User: A phenylalanine on a target helix, flanked in the sequence by a glutamate and a nearby histidine, marks this site. The target is a Methanosarcina protein containing a type IV restriction endonuclease Mrr domain.

Target sequence: MKIRKKGKSRKQHRFVNYLFKLMLYLLIKPIKLLLSFSFYLLKFIWLLSSYSMHLLCSLIKRLFKRKPSNPALSTLAEIDKMNGYKFEEFMKHVYEQLGYSVYHTPKSRDQGADLILTSKERKRIAVQVKRSSSKVSNSAVQEVVAAKGFYKCTKGIVVTNSYFTDSARQLAKANFIDLVDRNELEKLINTILS

Starting minibinder: DREERRQAMIFLGLALRKQARRVFGNNLAIRRRLNRQLAPILAAESAEVRELLERYSATGDEALLAAFFRRHFPRLIREYRRARRRRRAAR

Predicted starting complex, target first:
């Protein structure tokens, strides 16, 4: 029995190693492809998560919109829904917070002023309060001028949740009547809330 | 009625601020601290705040406001009383 065909046996070992390396190469290629596919799936999941987080942030911002940085604006919105008497009561409280003694005139005895303020210096101020959806005319100023005389006040004020006409502003200037429009009212509310 | 409740809460907030003016007088620093603490309490509209709103609206009893004030702001009350005592002692 001849023990050695050494030349042929070593060629068969090199061929087997070559096939083994070829088989490993063919196995690695699908693994790299699978890893690449996995990477795209992770990227897609990340993109979906970022989109969900953006939607959640938008919903959170929308929910917290009702906690405005300026609560005076939300109070003005509620004033727009008040009737005239409720707005007069609101303004009574505002002026009380500012340190005035406030008399709310009764509806049946309204002589052109809804509120009479008395300062710490004992100065009396006639106030007309106008809740309006349109600009307030000079007639409100005329009423306060008359009320100053009737209630023996040194000053007159017209307050509105709206704005004044140019004729109202001119008449108020001529008669030394202070006008508090929506912008000035916002400043007053902001003062008492802070 | 949601609108009526919102307006009633505004008036309750003003009534509580009037109570603060009675207690702290012209101490603006303490009143500003109170206003900052009061705003989130009212905004939360807890069961206690809703009960206070109903009882105060029905009775007008200012003792309800005083009791709520003592419950939520005991430290500010003590701080004011100490500051007032120091001023009287310095005279």

How do they fit together?

Expert: The structures and binding changes described here are computational predictions, not observations. That phenylalanine is the target's F90, and I10, F11 and L14 from the binder's first helix gather around it. Earlier in that helix, binder Q7 rests on target M82 and hydrogen-bonds to target K86, while binder E3 and R6 meet the target's charged K81 and E78.

User: What does the binder edit R17->H do?

Expert: R17, on the first helix, only grazes target Q97, I192 and L193. The edit is predicted to impair binding. No reliable pose emerges, but histidine is shorter and mostly neutral, so lost reach or charge may be responsible.

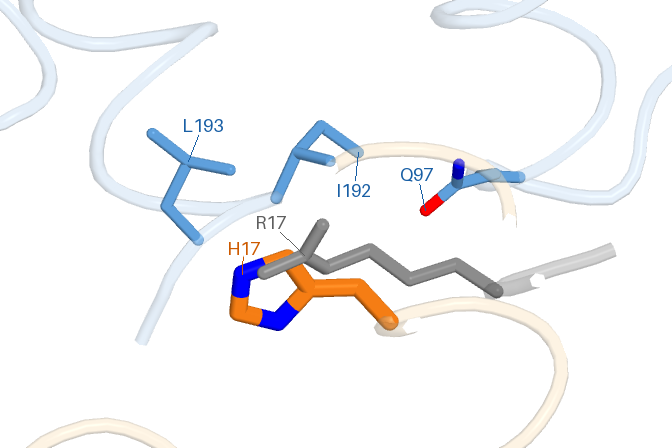
R17->H, with the old side chain in gray, the new one in orange, and target Q97, I192 and L193 in blue. The close-ups each come from a single predicted structure, whose polar contacts are dashed; the text goes by what most predictions agree on, which may be fewer bonds.

User: And F11->W?

Expert: F11, also on the first helix, nestles among target M82, E89, F90 and H93. This candidate shows a large predicted loss and cannot be placed with confidence. Tryptophan's double ring is probably too bulky for a space that accommodates phenylalanine.

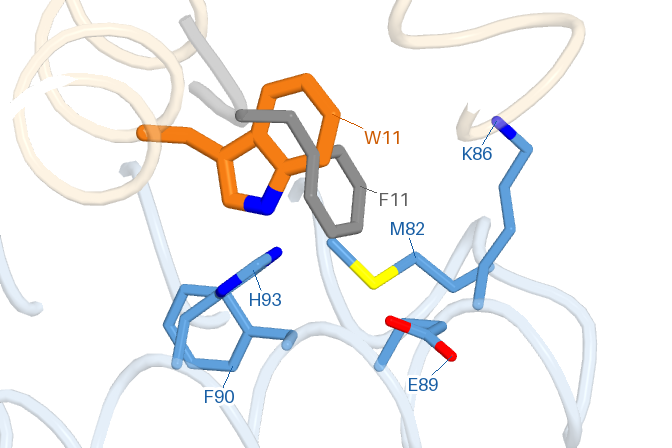
F11->W among target M82, K86, E89, F90 and H93.

User: What about R2->E?

Expert: R2, at the start of the first helix, has no lasting contact with the target. The predicted effect is positive, making this the best design so far. Glutamate makes no steady contact either, though binder R17 gains a backbone hydrogen bond to target Q97. The benefit may be indirect: negative charge suits a helix's amino end and could ease repulsion in this arginine-rich binder.

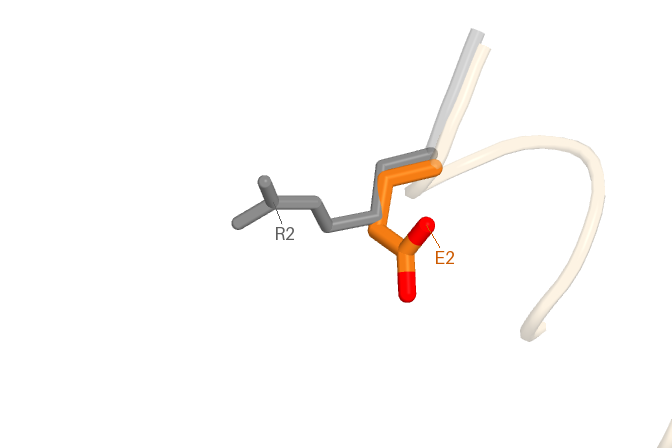
R2->E, with no target residue near enough to draw.

User: Suppose R6->Y and R17->N are added together.

Expert: On the first helix, R6 forms a salt bridge with target E78, close to the like charge of target K81. R17 has its bond to target Q97 and leans on target L193. The modelled interaction gets much weaker, with no dependable pose. Losing the salt bridge is a plausible cause, but the effects of the two edits cannot be separated.

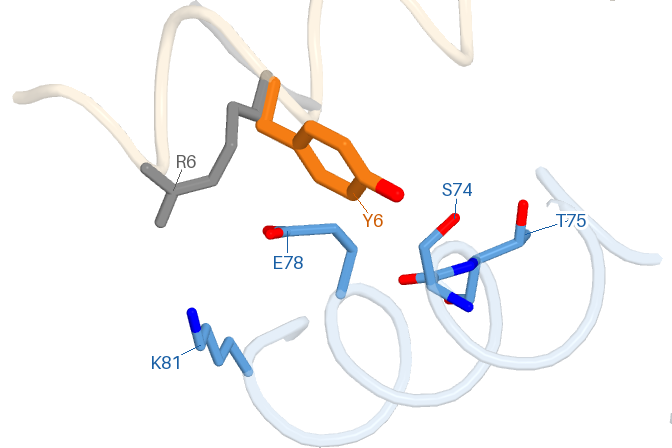
R6->Y laid onto the earlier design's pose, near target S74, T75, E78 and K81.

User: How about R21->S with N35->V?

Expert: R21, on the first helix, sits near the similarly charged target K120. N35, on the second, hydrogen-bonds to the backbone of target S194. This candidate is expected to be a far weaker binder, and its placement is uncertain. Valine's side chain cannot make that bond, which may outweigh any relief of repulsion, although either edit could be to blame.

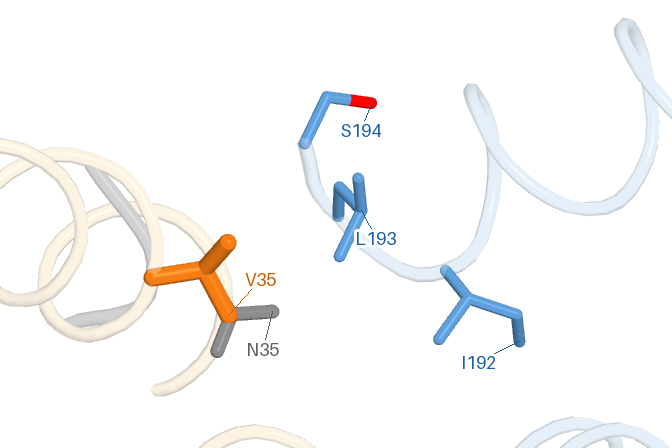
N35->V laid onto the earlier design's pose, beside target I192, L193 and S194.

User: What happens with N35->D alone?

Expert: Here too the starting point is asparagine bonded to the backbone of target S194. The result is a large predicted loss, without a trustworthy pose. Aspartate has nearly the same shape, but it lacks the amide that donates hydrogen bonds, and its charge probably sits poorly beside the target's backbone oxygens.

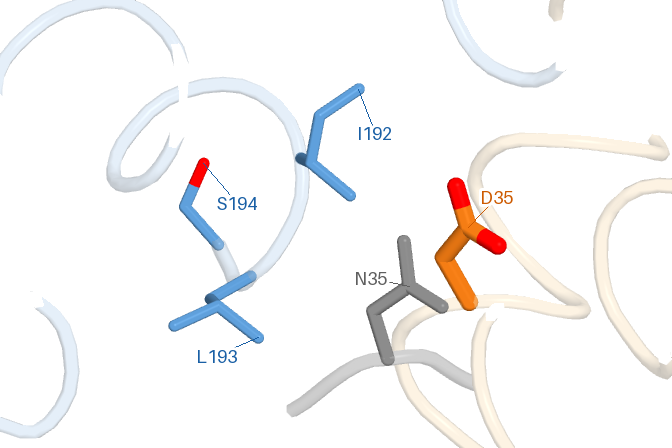
N35->D beside target I192, L193 and S194.

User: How does E3->Q fare?

Expert: E3, early in the first helix, lies against target K81. The edit is predicted to improve binding and joins R2->E in the best design so far. Glutamine keeps the contact, while binder R17 loses its backbone bond to target Q97. These contacts do not explain the gain, though the glutamate had no modelled salt bridge to give up.

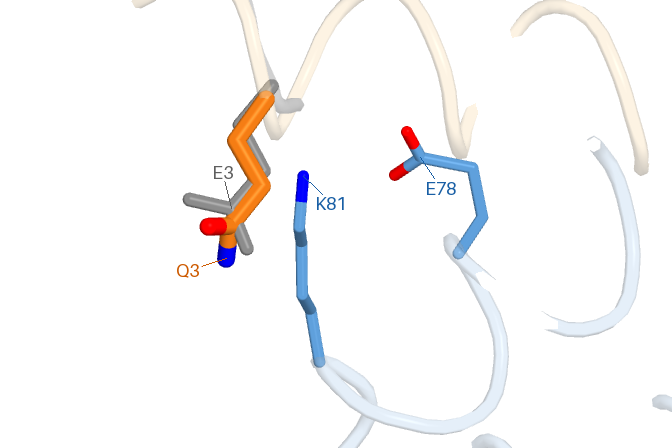
E3->Q near target E78 and K81.

User: And Q3->K?

Expert: Q3 rests on target K81, and swapping in lysine has a negative predicted effect. The contact persists, but it now brings positive charges together, which is likely unfavorable.

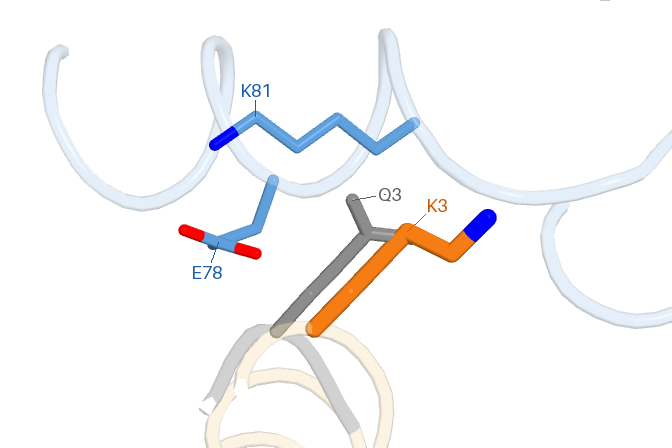
Q3->K near target E78 and K81.

User: What does I10->D do?

Expert: I10, on the first helix, now fits against target T75, E78 and F90. The edit is predicted to impair binding severely, leaving no convincing pose. Aspartate would remove a hydrophobic partner for target F90 and put negative charge beside target E78, and both probably hurt.

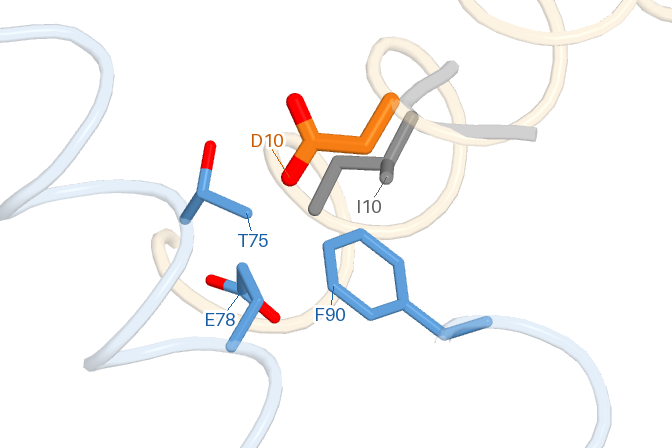
I10->D laid onto the earlier design's pose, with target T75, E78 and F90.

User: What about R17->E?

Expert: In the best design so far, R17 lies along target Q97 and L193. With glutamate the modelled interaction gets much weaker, and the binder's position is unresolved. As with histidine, reach or charge may matter, and here the charge is fully reversed.

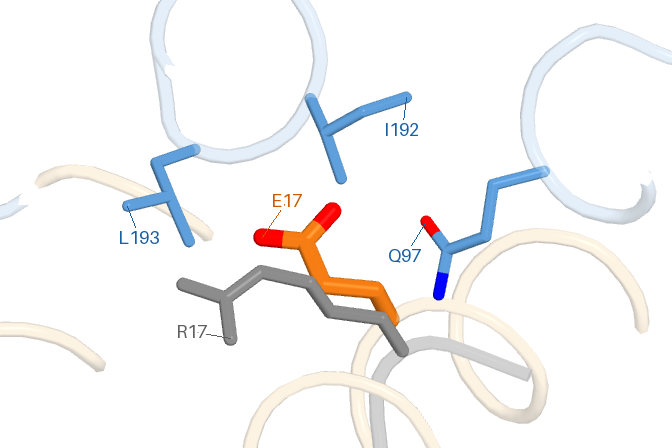
R17->E with target Q97, I192 and L193.

User: How does Q3->M compare?

Expert: Glutamine's partner is again target K81. This candidate is expected to be a weaker binder, although methionine touches the same lysine. Since methionine is uncharged, repulsion cannot be the whole story at this position, and glutamine's polar amide may suit it better.

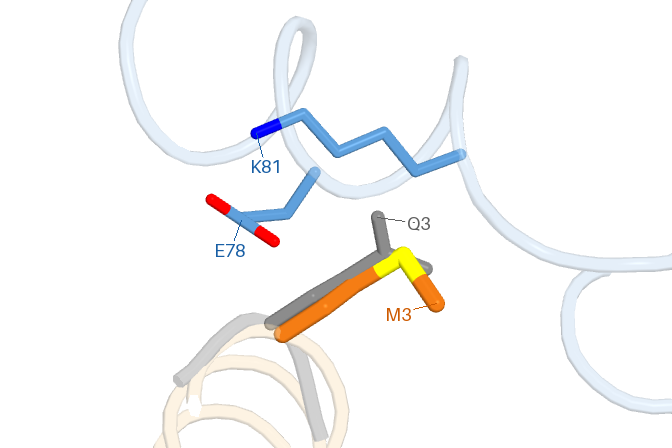
Q3->M alongside target E78 and K81.

User: And N35->L?

Expert: N35 currently sits against target S194. Leucine brings a predicted loss. It makes no stable target contact, and binder I10 loses touch with target T75, although binder R17 gains a hydrogen bond to the backbone of target L193. A nonpolar side chain seems a poor match for this end of the target chain.

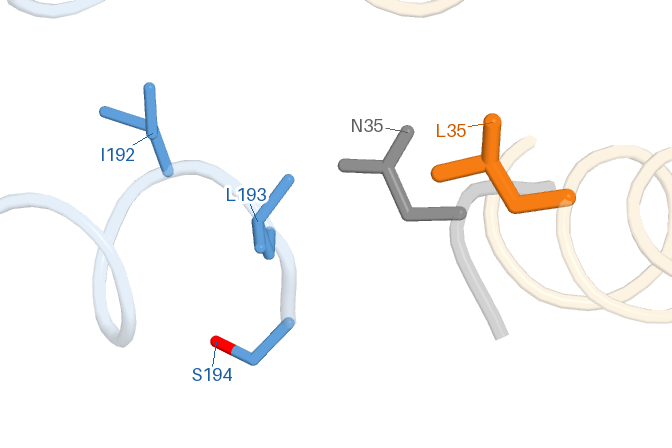
N35->L near target I192, L193 and S194.

User: What comes of E45->D?

Expert: E45 lies in a binder loop with no persistent target contact. Predicted binding is essentially unchanged, so the edit is not kept. Aspartate also stays off the target. Elsewhere, binder R21 meets target Q97, and binder N35 touches target L193 and bonds to its backbone, while binder R17 lets go of that leucine. These shifts may offset one another.

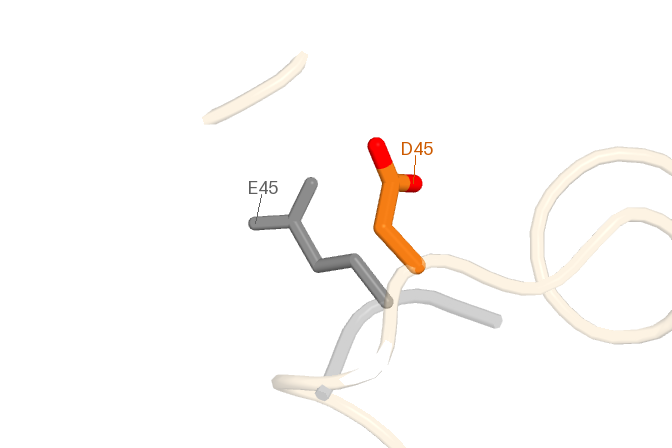
E45->D, with no target residue within drawing range.

User: What about R17->F?

Expert: R17 contacts target Q97 and L193. The predicted effect is strongly negative. Phenylalanine holds on to only the leucine, even as binder R21 reaches target Q97 and binder Q3 hydrogen-bonds to the backbone of target K81. Taken with histidine and glutamate, this suggests that the position favors a long, flexible, positive side chain.

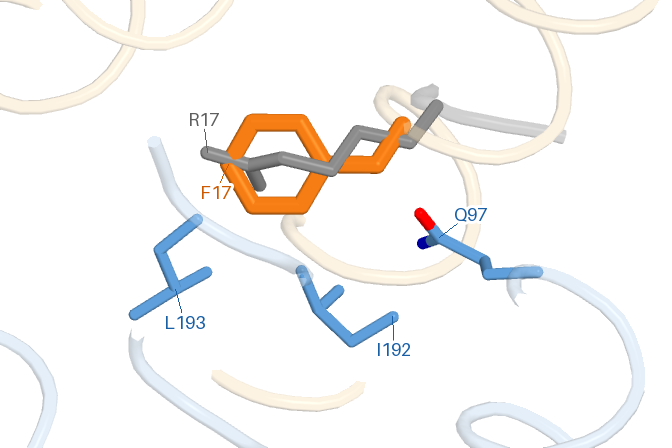
R17->F beside target Q97, I192 and L193.

User: And Q3->R?

Expert: The glutamine being replaced leans on target K81. The modelled interaction gets weaker. Arginine retains that contact and, like lysine, presumably pays for placing a positive charge there.

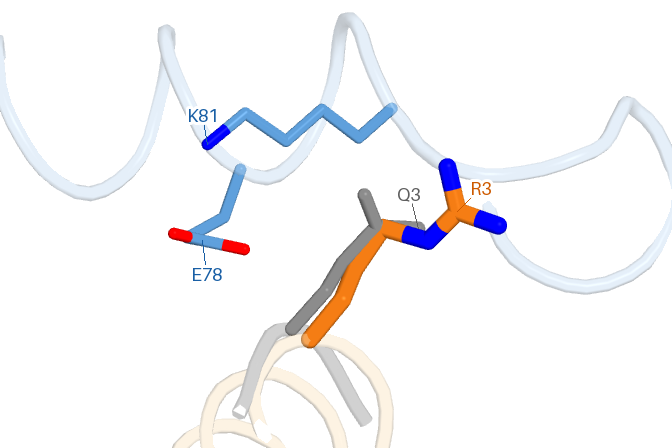
Q3->R with target E78 and K81.

User: What happens when N26->D and L34->F come together?

Expert: Neither N26, in the loop after the first helix, nor L34, on the second, has a regular target partner. The pair gives a predicted gain, and both enter the best design so far. D26 forms a salt bridge with target K120, F34 has no steady target contact, and binder N35 now also touches target L193. The salt bridge is an appealing explanation, but neither edit is tested alone.

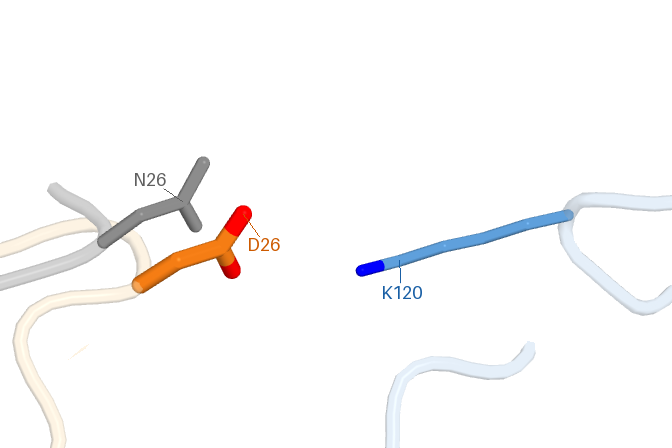
N26->D with target K120.

User: How does I10->M fare?

Expert: I10 still sits against target T75, E78 and F90. Methionine is predicted to impair binding. It keeps those neighbors and adds target M82, so wider contact need not mean a better fit. Its flexible chain may cost more to hold in place than compact, branched isoleucine.

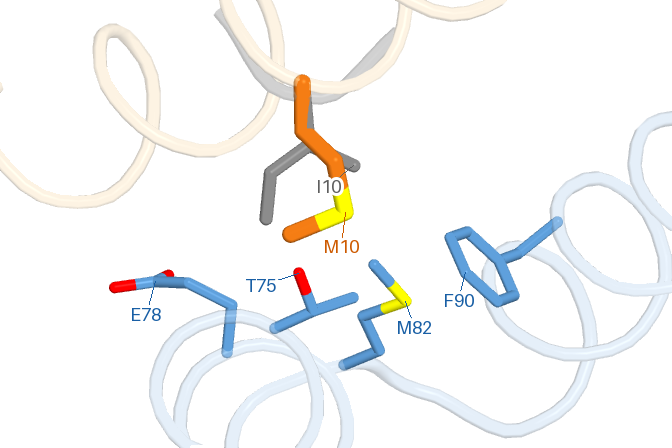
I10->M among target T75, E78, M82 and F90.

User: Which candidate ranks highest overall?

Expert: The one carrying R2->E, E3->Q, N26->D and L34->F. It is expected to be a far stronger binder than the start, and its interface is modelled with confidence.

Its sequence: DEQERRQAMIFLGLALRKQARRVFGDNLAIRRRFNRQLAPILAAESAEVRELLERYSATGDEALLAAFFRRHFPRLIREYRRARRRRRAAR

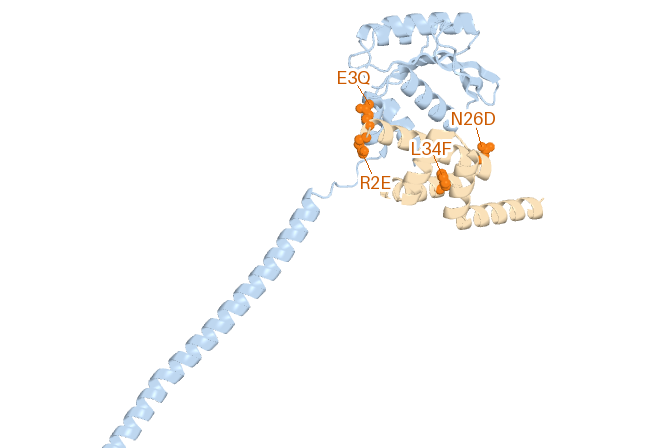
The whole final complex, with the target in pale blue, the binder in pale orange, and side chains that differ from the start as orange spheres.

User: So what does this target want from a binder?

Expert: The predictions favor a closely fitted hydrophobic center, with binder I10, F11 and L14 around target F90. Polar contacts surround it. Binder R6, K18 and D26 form salt bridges with target E78, E96 and K120, respectively, while binder Q7 hydrogen-bonds to target K86 and binder R31 to the backbone of target Q97. No candidate isolates the worth of any of these polar contacts.

Single edits give clearer guidance. They favor neutral, polar glutamine at binder position 3 beside target K81, arginine at 17 against target Q97 and L193, and asparagine at 35 to bond with the backbone of target I192 and S194. Away from direct contact, glutamate is preferred to arginine at binder position 2.

On the binder, the predictions argue against a larger ring at 11, aspartate or methionine at 10, charge or methionine at 3, aromatic or acidic replacements at 17, and acidic or hydrophobic side chains at 35.